# Mutating a minibinder against TonB

The target is the bacterial energy transducer TonB: MPANHTEQFTPASAGAAYLQNPPPDYPPEARRNGEEGSVVLRVEVNAQGRPENVGFRQRSGYRRLDEAARQAVLRWRFIPAQRNGQPVADTADVTLTFRLTTGAAQ

The starting minibinder is: PRWKARLKKFVAAMRKKGKKVSEAELLREAAEFSDAQLDSISDELLDRLFEGIWKALESGDSPNFQ

Every structure and outcome here comes from computation, so higher or lower affinity is a prediction, never a measurement.

## Mutant 1: E29->N, E44->D, R48->H, S62->L

How does the starting binder respond to E29->N, E44->D, R48->H and S62->L?

Prediction: Predicted affinity is higher, and this mutant becomes the running best. In binder helix 4, E44 forms a salt bridge with TonB R77, whereas D44 pairs with both R50 and R77. Binder R48 places a positive charge near that same R77. H48 instead packs against TonB L19, Q20 and R77, adds a hydrogen bond to the L19 backbone and keeps the backbone hydrogen bond with Q20.

Better charge matching probably helps, although no mutation is tested alone and the pose shifts. Binder N29 gives up the hydrogen bond to TonB Y18, and position 62 has no steady contact before or after.

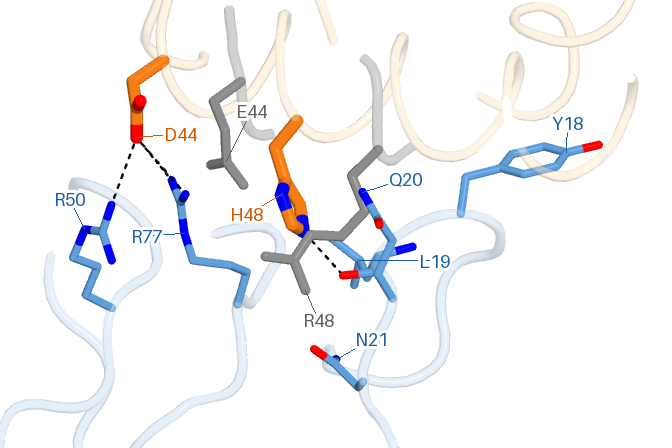
Binder R48->H and E44->D near TonB Y18, L19, Q20, R50 and R77, with old side chains gray, new ones orange and target residues blue. Throughout, dashed lines are the polar contacts of just the one model drawn; some don't hold up in repeat predictions, and the text doesn't count them.

## Mutant 2: E51->R

What does E51->R, in binder helix 4, do to the running best?

Prediction: It lowers predicted affinity and is dropped. Both side chains only graze TonB Q20, so contacts do not explain the loss. Added positive charge may be unwelcome near a site bearing arginines.

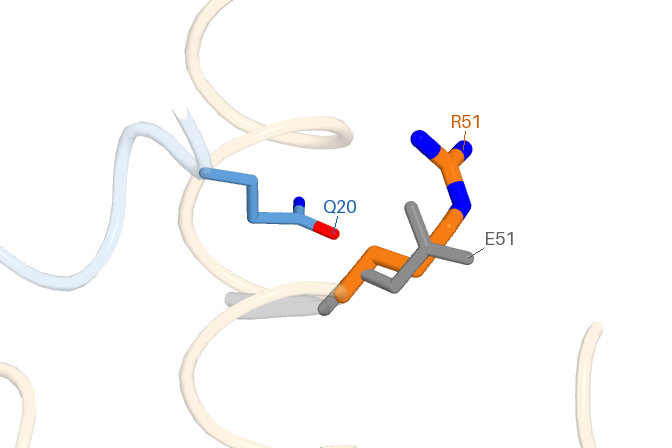
Binder E51->R beside TonB Q20.

## Mutant 3: N29->Y, I41->W

How do the aromatic mutations N29->Y and I41->W fare together?

Prediction: Predicted affinity is lower, so neither is kept. Binder Y29 rests on TonB Y18, which N29 only brushes, and W41 extends its loop's contact from TonB P80 to I79 as well. Meanwhile, binder L45 loses its packing with TonB R77 and I79, and binder L49 with TonB L19. The bulky rings may gain their contacts at the expense of helix 4.

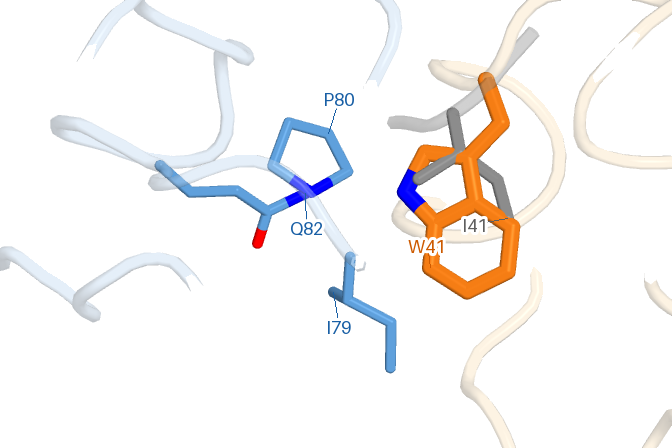
Binder I41->W with TonB I79, P80 and Q82.

## Mutant 4: E32->D, L49->M, E51->I, K55->R

What follows from combining E32->D, L49->M, E51->I and K55->R?

Prediction: The running best stands, as predicted affinity is much lower. No reliable binding arrangement emerges. In the running best, binder L49 packs against TonB Y18 and L19 and binder K55 hydrogen-bonds to TonB Q20, while E32 and E51 make only glancing contact. Even conservative swaps might disturb a close fit, but the responsible mutation is unknown.

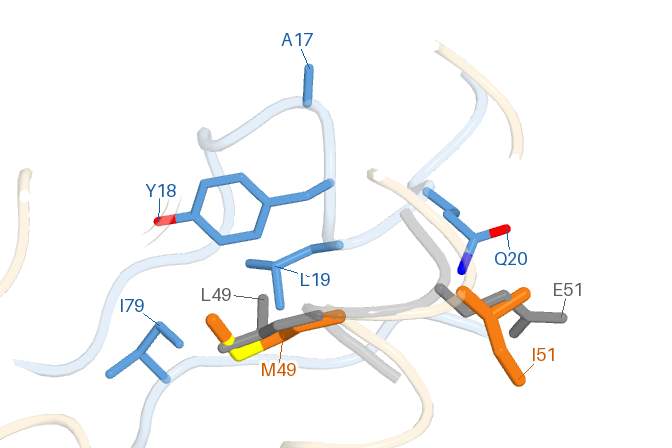
Binder L49->M and E51->I with TonB A17, Y18, L19, Q20 and I79.

## Mutant 5: K55->W

What is the effect of K55->W alone in binder helix 4?

Prediction: Predicted affinity is far lower, and K55 stays. Lysine hydrogen-bonds to TonB Q20, whereas tryptophan scarcely reaches it. Binder L45 also loses its packing on TonB I79. A flexible chain tipped with an amino group seems to suit the Q20 amide better than a rigid ring does.

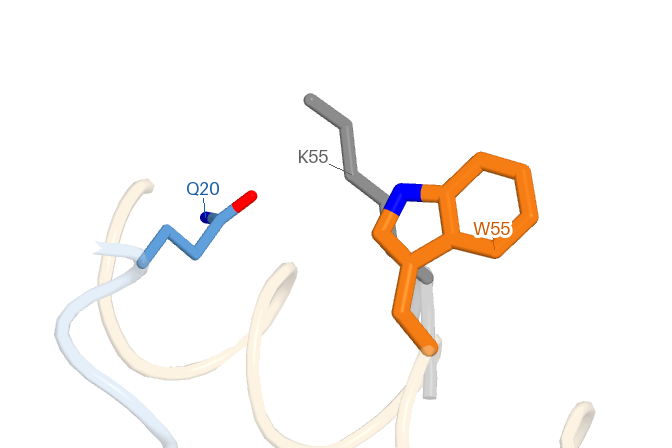
Binder K55->W beside TonB Q20.

## Mutant 6: I41->M, G52->Y

Where do I41->M and G52->Y leave the design?

Prediction: This mutant has lower predicted affinity and is set aside. Binder Y52 lies against TonB A17, Y18 and Q20, where glycine makes little contact, and M41 leaves TonB P80 to graze Y18. The pose shifts: the binder's tail gains contacts with TonB A17, but H48 trades its backbone hydrogen bond with Q20 for a bond to the Y18 backbone. Filling the space beside glycine may push the binder out of position.

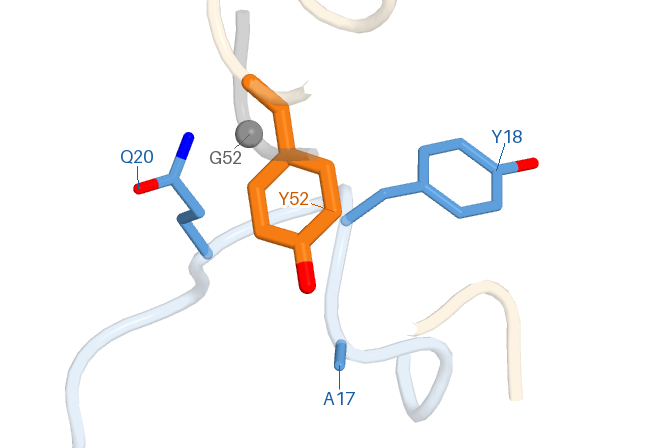
Binder G52->Y with TonB A17, Y18 and Q20.

## Mutant 7: E32->A

What happens with E32->A in binder helix 2?

Prediction: Predicted affinity is higher, making this the new running best. Glutamate skims TonB A17 and Y18, and alanine skims only Y18, so no new contact accounts for the gain. Alanine may help by favoring the helix while removing a charge that has no partner on the target.

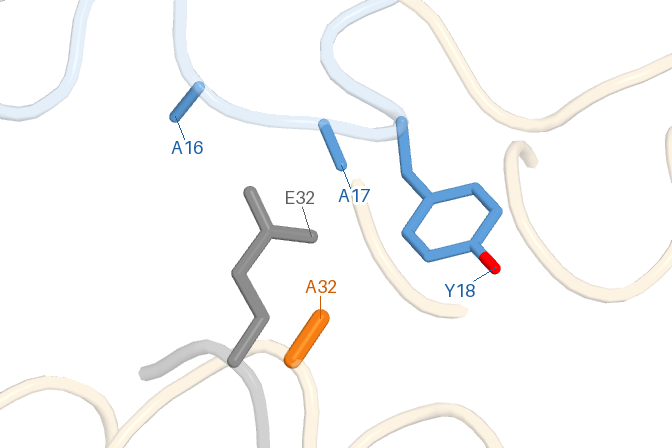
Binder E32->A near TonB A16, A17 and Y18.

## Mutant 8: R28->E, I41->M, I53->L, F65->Y

How does the running best take R28->E, I41->M, I53->L and F65->Y?

Prediction: Much lower predicted affinity rules this set out. Binder M41 packs on TonB I79 instead of P80, L53 meets TonB Y18 as isoleucine does, and binder L45 loses its packing with TonB R77 and I79. Positions 28 and 65 have no lasting target contact in either form. These changes do not clearly explain so large a drop.

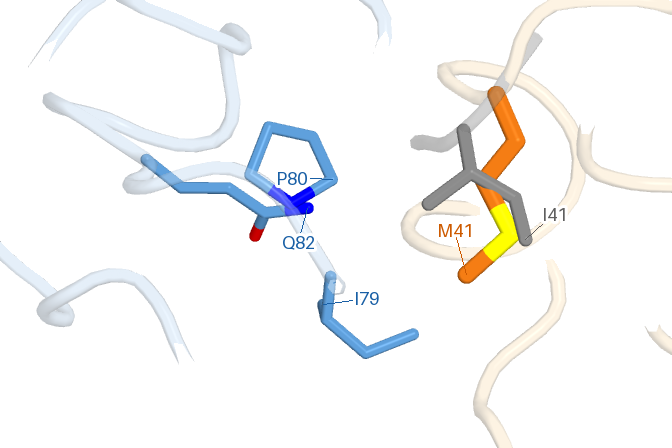
Binder I41->M with TonB I79, P80 and Q82.

## Mutant 9: A32->G, L49->F

What comes of pairing A32->G with L49->F?

Prediction: Predicted affinity is far lower, and both are discarded. The complex cannot be modelled with confidence. Phenylalanine may be too large for the space binder L49 fills against TonB Y18 and L19. Glycine could also loosen helix 2, where A32 lightly meets Y18.

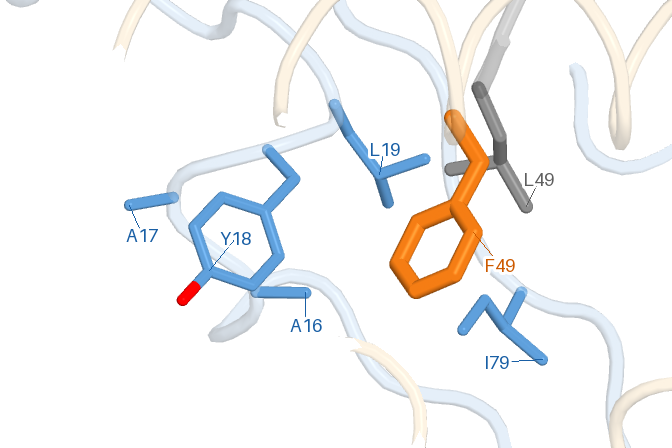
Binder L49->F with TonB A16, A17, Y18, L19 and I79.

## Mutant 10: K55->Q, F65->W

Do K55->Q and F65->W raise or lower predicted affinity?

Prediction: They lower it, leaving the running best unchanged. Binder Q55 only brushes TonB Q20, losing lysine's hydrogen bond, and neither ring at position 65 holds a steady contact. Together with K55->W, this suggests that the bond matters and that being polar is not enough to make it.

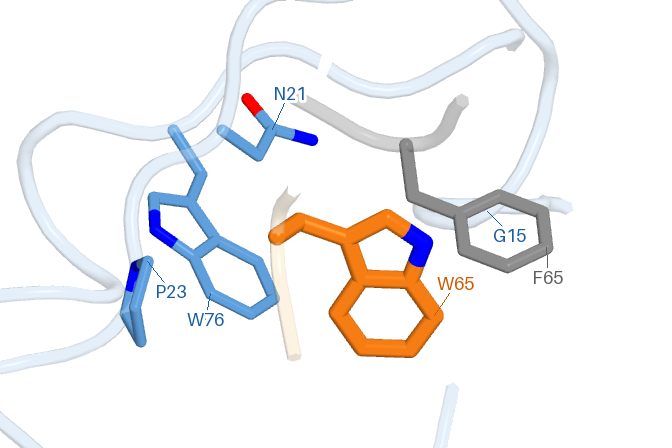
Binder F65->W near TonB G15, N21, P23 and W76, with the old binder overlaid on the new pose.

## Mutant 11: S40->T, L49->W, A56->S, N64->D

What is the result of S40->T, L49->W, A56->S and N64->D?

Prediction: The set is rejected for much lower predicted affinity. Its placement on TonB is uncertain. In the running best, binder S40 hydrogen-bonds to TonB Q82, binder L49 and A56 both rest on TonB Y18, and N64 has no regular partner. Crowding by tryptophan is plausible, but the polar serine or branched threonine could also contribute.

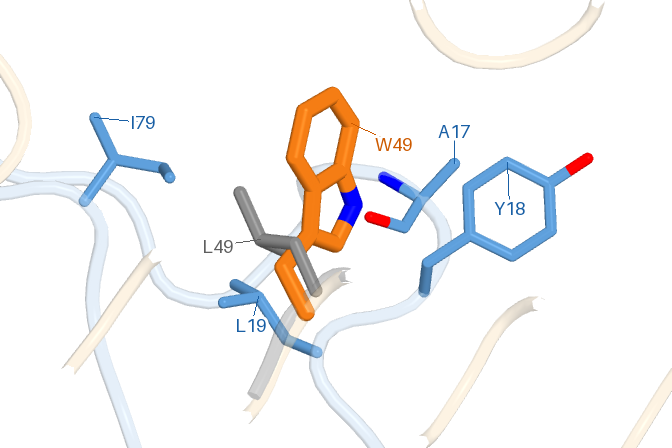
Binder L49->W with TonB A17, Y18, L19 and I79, with the mutant overlaid on the earlier design's pose.

## Mutant 12: P63->Y, N64->W

How do P63->Y and N64->W perform in the binder's tail?

Prediction: Predicted affinity is lower, and the tail stays as it is. Binder P63 packs against TonB Y18, a contact Y63 does not maintain. W64 gains packing on TonB Q20 that asparagine lacks, but this apparently fails to make up for losing proline's contact or rigidity.

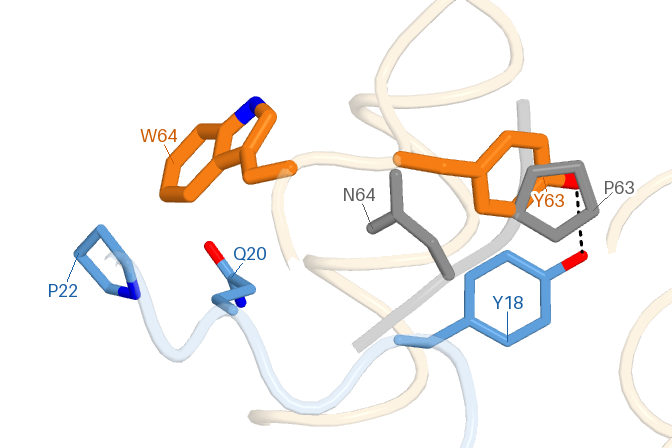
Binder N64->W and P63->Y with TonB Y18, Q20 and P22, with the old binder overlaid on the new pose.

## Mutant 13: Q37->W, E51->H

What do Q37->W in helix 3 and E51->H in helix 4 bring?

Prediction: They bring far lower predicted affinity and are not retained. No dependable pose is found. Binder Q37 and E51 only skirt TonB Q82 and Q20, respectively, so the original contacts offer little explanation.

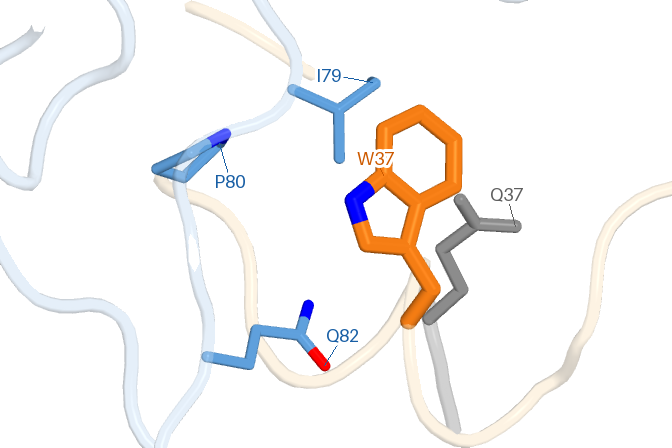
Binder Q37->W with TonB I79, P80 and Q82, with the mutant overlaid on the earlier design's pose.

## Mutant 14: L27->A, I41->Y

How does the design respond to L27->A with I41->Y?

Prediction: With higher predicted affinity, this mutant takes over as the running best. Binder Y41 packs on TonB I79 where isoleucine packs on P80, and binder S40 gains packing against TonB P87. Binder L45 loses its packing with TonB R77 and I79, so that loss, also seen in poorer mutants, is not decisive by itself.

Tyrosine may fit this nonpolar patch well, but tryptophan and methionine also reach I79 in mutants that fare worse. L27->A, despite having no steady target contact, could contribute through the binder's own packing.

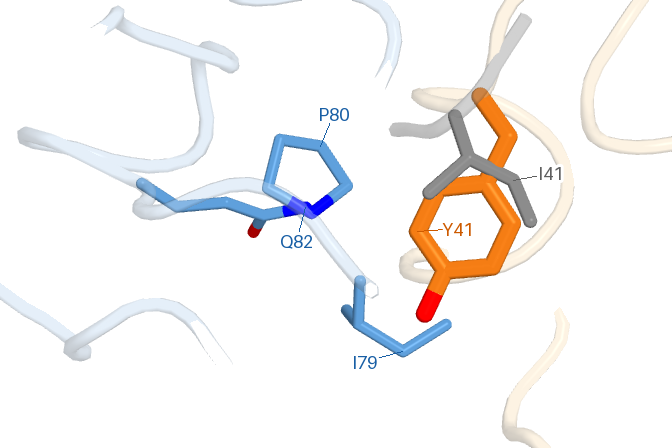
Binder I41->Y with TonB I79, P80 and Q82.

## Mutant 15: D44->N, L45->M, H48->E, Q66->M

What happens when D44->N, L45->M, H48->E and Q66->M are combined?

Prediction: Predicted affinity is much lower, so none goes forward. The binder has no well-defined placement. Neutral asparagine cannot form D44's salt bridges with TonB R50 and R77, and glutamate removes the H48 ring that lies against TonB L19, Q20 and R77. These are likelier causes than changing the loosely contacting L45 or the unengaged Q66.

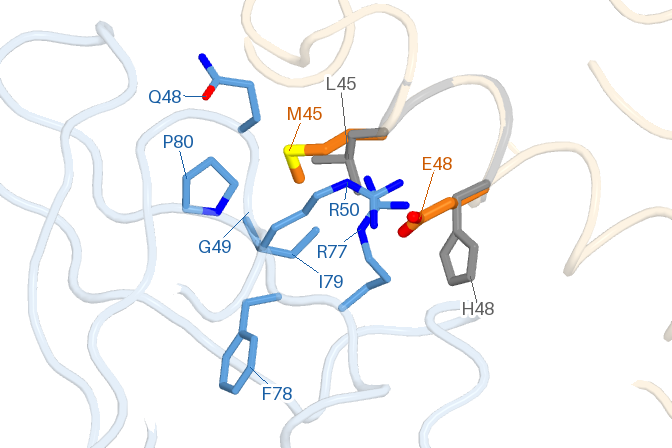
Binder H48->E and L45->M near TonB R50, R77, F78, I79 and P80, with the mutant overlaid on the earlier design's pose.

## Mutant 16: H48->E, E51->R

How do H48->E and E51->R work as a pair?

Prediction: The running best remains, with predicted affinity far lower for the pair. Modelling yields no trustworthy pose. E51->R, at the fringe near TonB Q20, causes a smaller loss alone in an earlier design, which points to an added cost from H48->E. Although glutamate might attract TonB R77, histidine's packing and hydrogen bond to the L19 backbone seem more valuable.

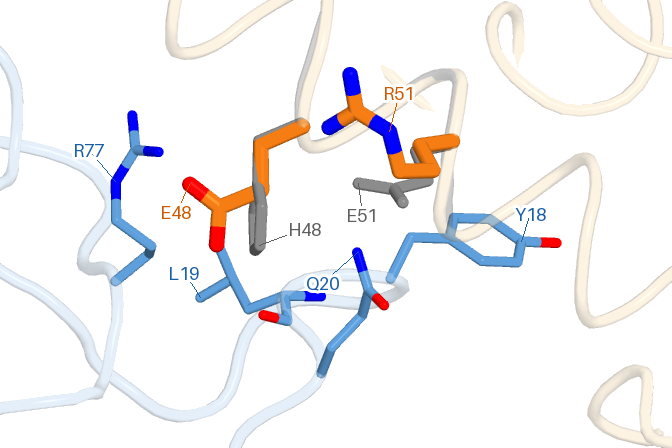
Binder H48->E and E51->R with TonB Y18, L19, Q20 and R77, with the mutant overlaid on the earlier design's pose.

## Mutant 17: S42->N, Q66->L

What is the effect of the loop mutations S42->N and Q66->L?

Prediction: Predicted affinity is lower, and neither is adopted. Binder N42 packs against TonB Q48, which serine only brushes, and L66 grazes TonB Y18, where glutamine has no steady contact. These small additions do not explain the decline.

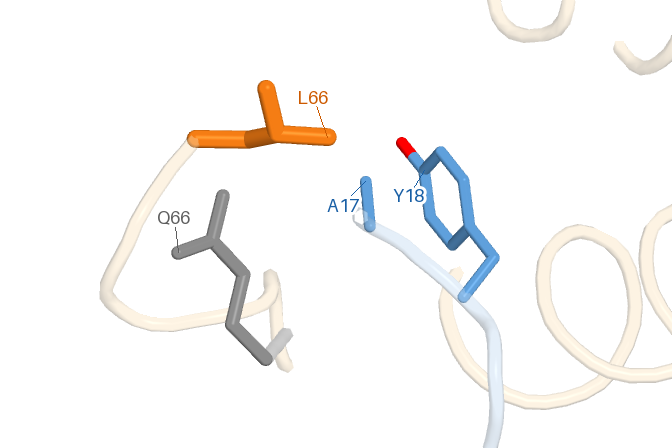
Binder Q66->L near TonB A17 and Y18, with the old binder overlaid on the new pose.

## Mutant 18: D44->N, F65->H

Where do D44->N and F65->H take the design?

Prediction: They give much lower predicted affinity and are left out. The mutant cannot be placed reliably. Binder F65 makes only slight contact with TonB A17, whereas D44 pairs with TonB R50 and R77. Asparagine keeps roughly the same shape without the charge, so lost salt bridges are the likelier cause.

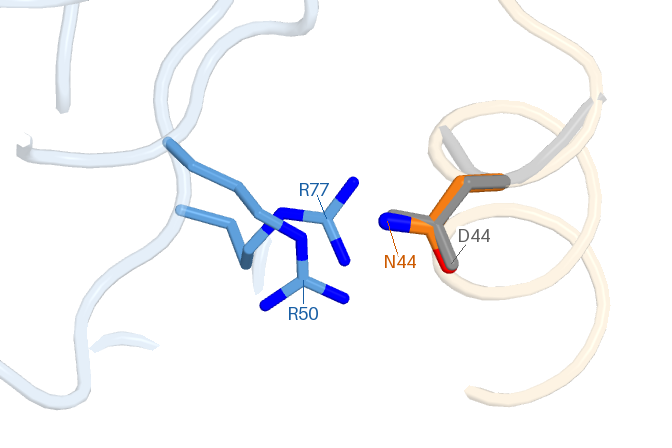
Binder D44->N with TonB R50 and R77, with the mutant overlaid on the earlier design's pose.

## The best design overall

Mutant 14 carries L27->A, E29->N, E32->A, I41->Y, E44->D, R48->H and S62->L. Its predicted affinity is far higher than the starting binder's, and its interface is modelled with confidence.

Its sequence is: PRWKARLKKFVAAMRKKGKKVSEAELARNAAAFSDAQLDSYSDDLLDHLFEGIWKALESGDLPNFQ

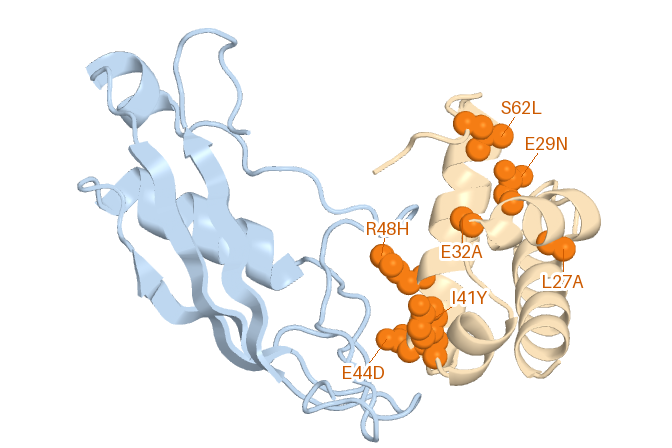
The final complex, with TonB pale blue, the binder pale orange and side chains that differ from the start as orange spheres.

## What TonB wants from a binder

The predictions favor a binder whose helix 4 carries the interface along TonB's loops. They favor an acid at binder position 44 for TonB R50 and R77, histidine at 48 for L19, Q20 and R77, and lysine at 55 to hydrogen-bond with Q20. Aliphatic binder residues cover the nonpolar surface, L49 on TonB Y18 and L19 and I53 on Y18. Around these, binder F33 meets TonB A16, S40 engages Q82 and P87, and Y41 rests on I79, while alanine is preferred to glutamate at 32.

The predictions argue against tryptophan at 55 and arginine at 51, each tested alone. Less directly, they discourage neutralizing D44, putting glutamate at 48, replacing L49, or adding bulky rings at 52 or in the tail merely to gain contact.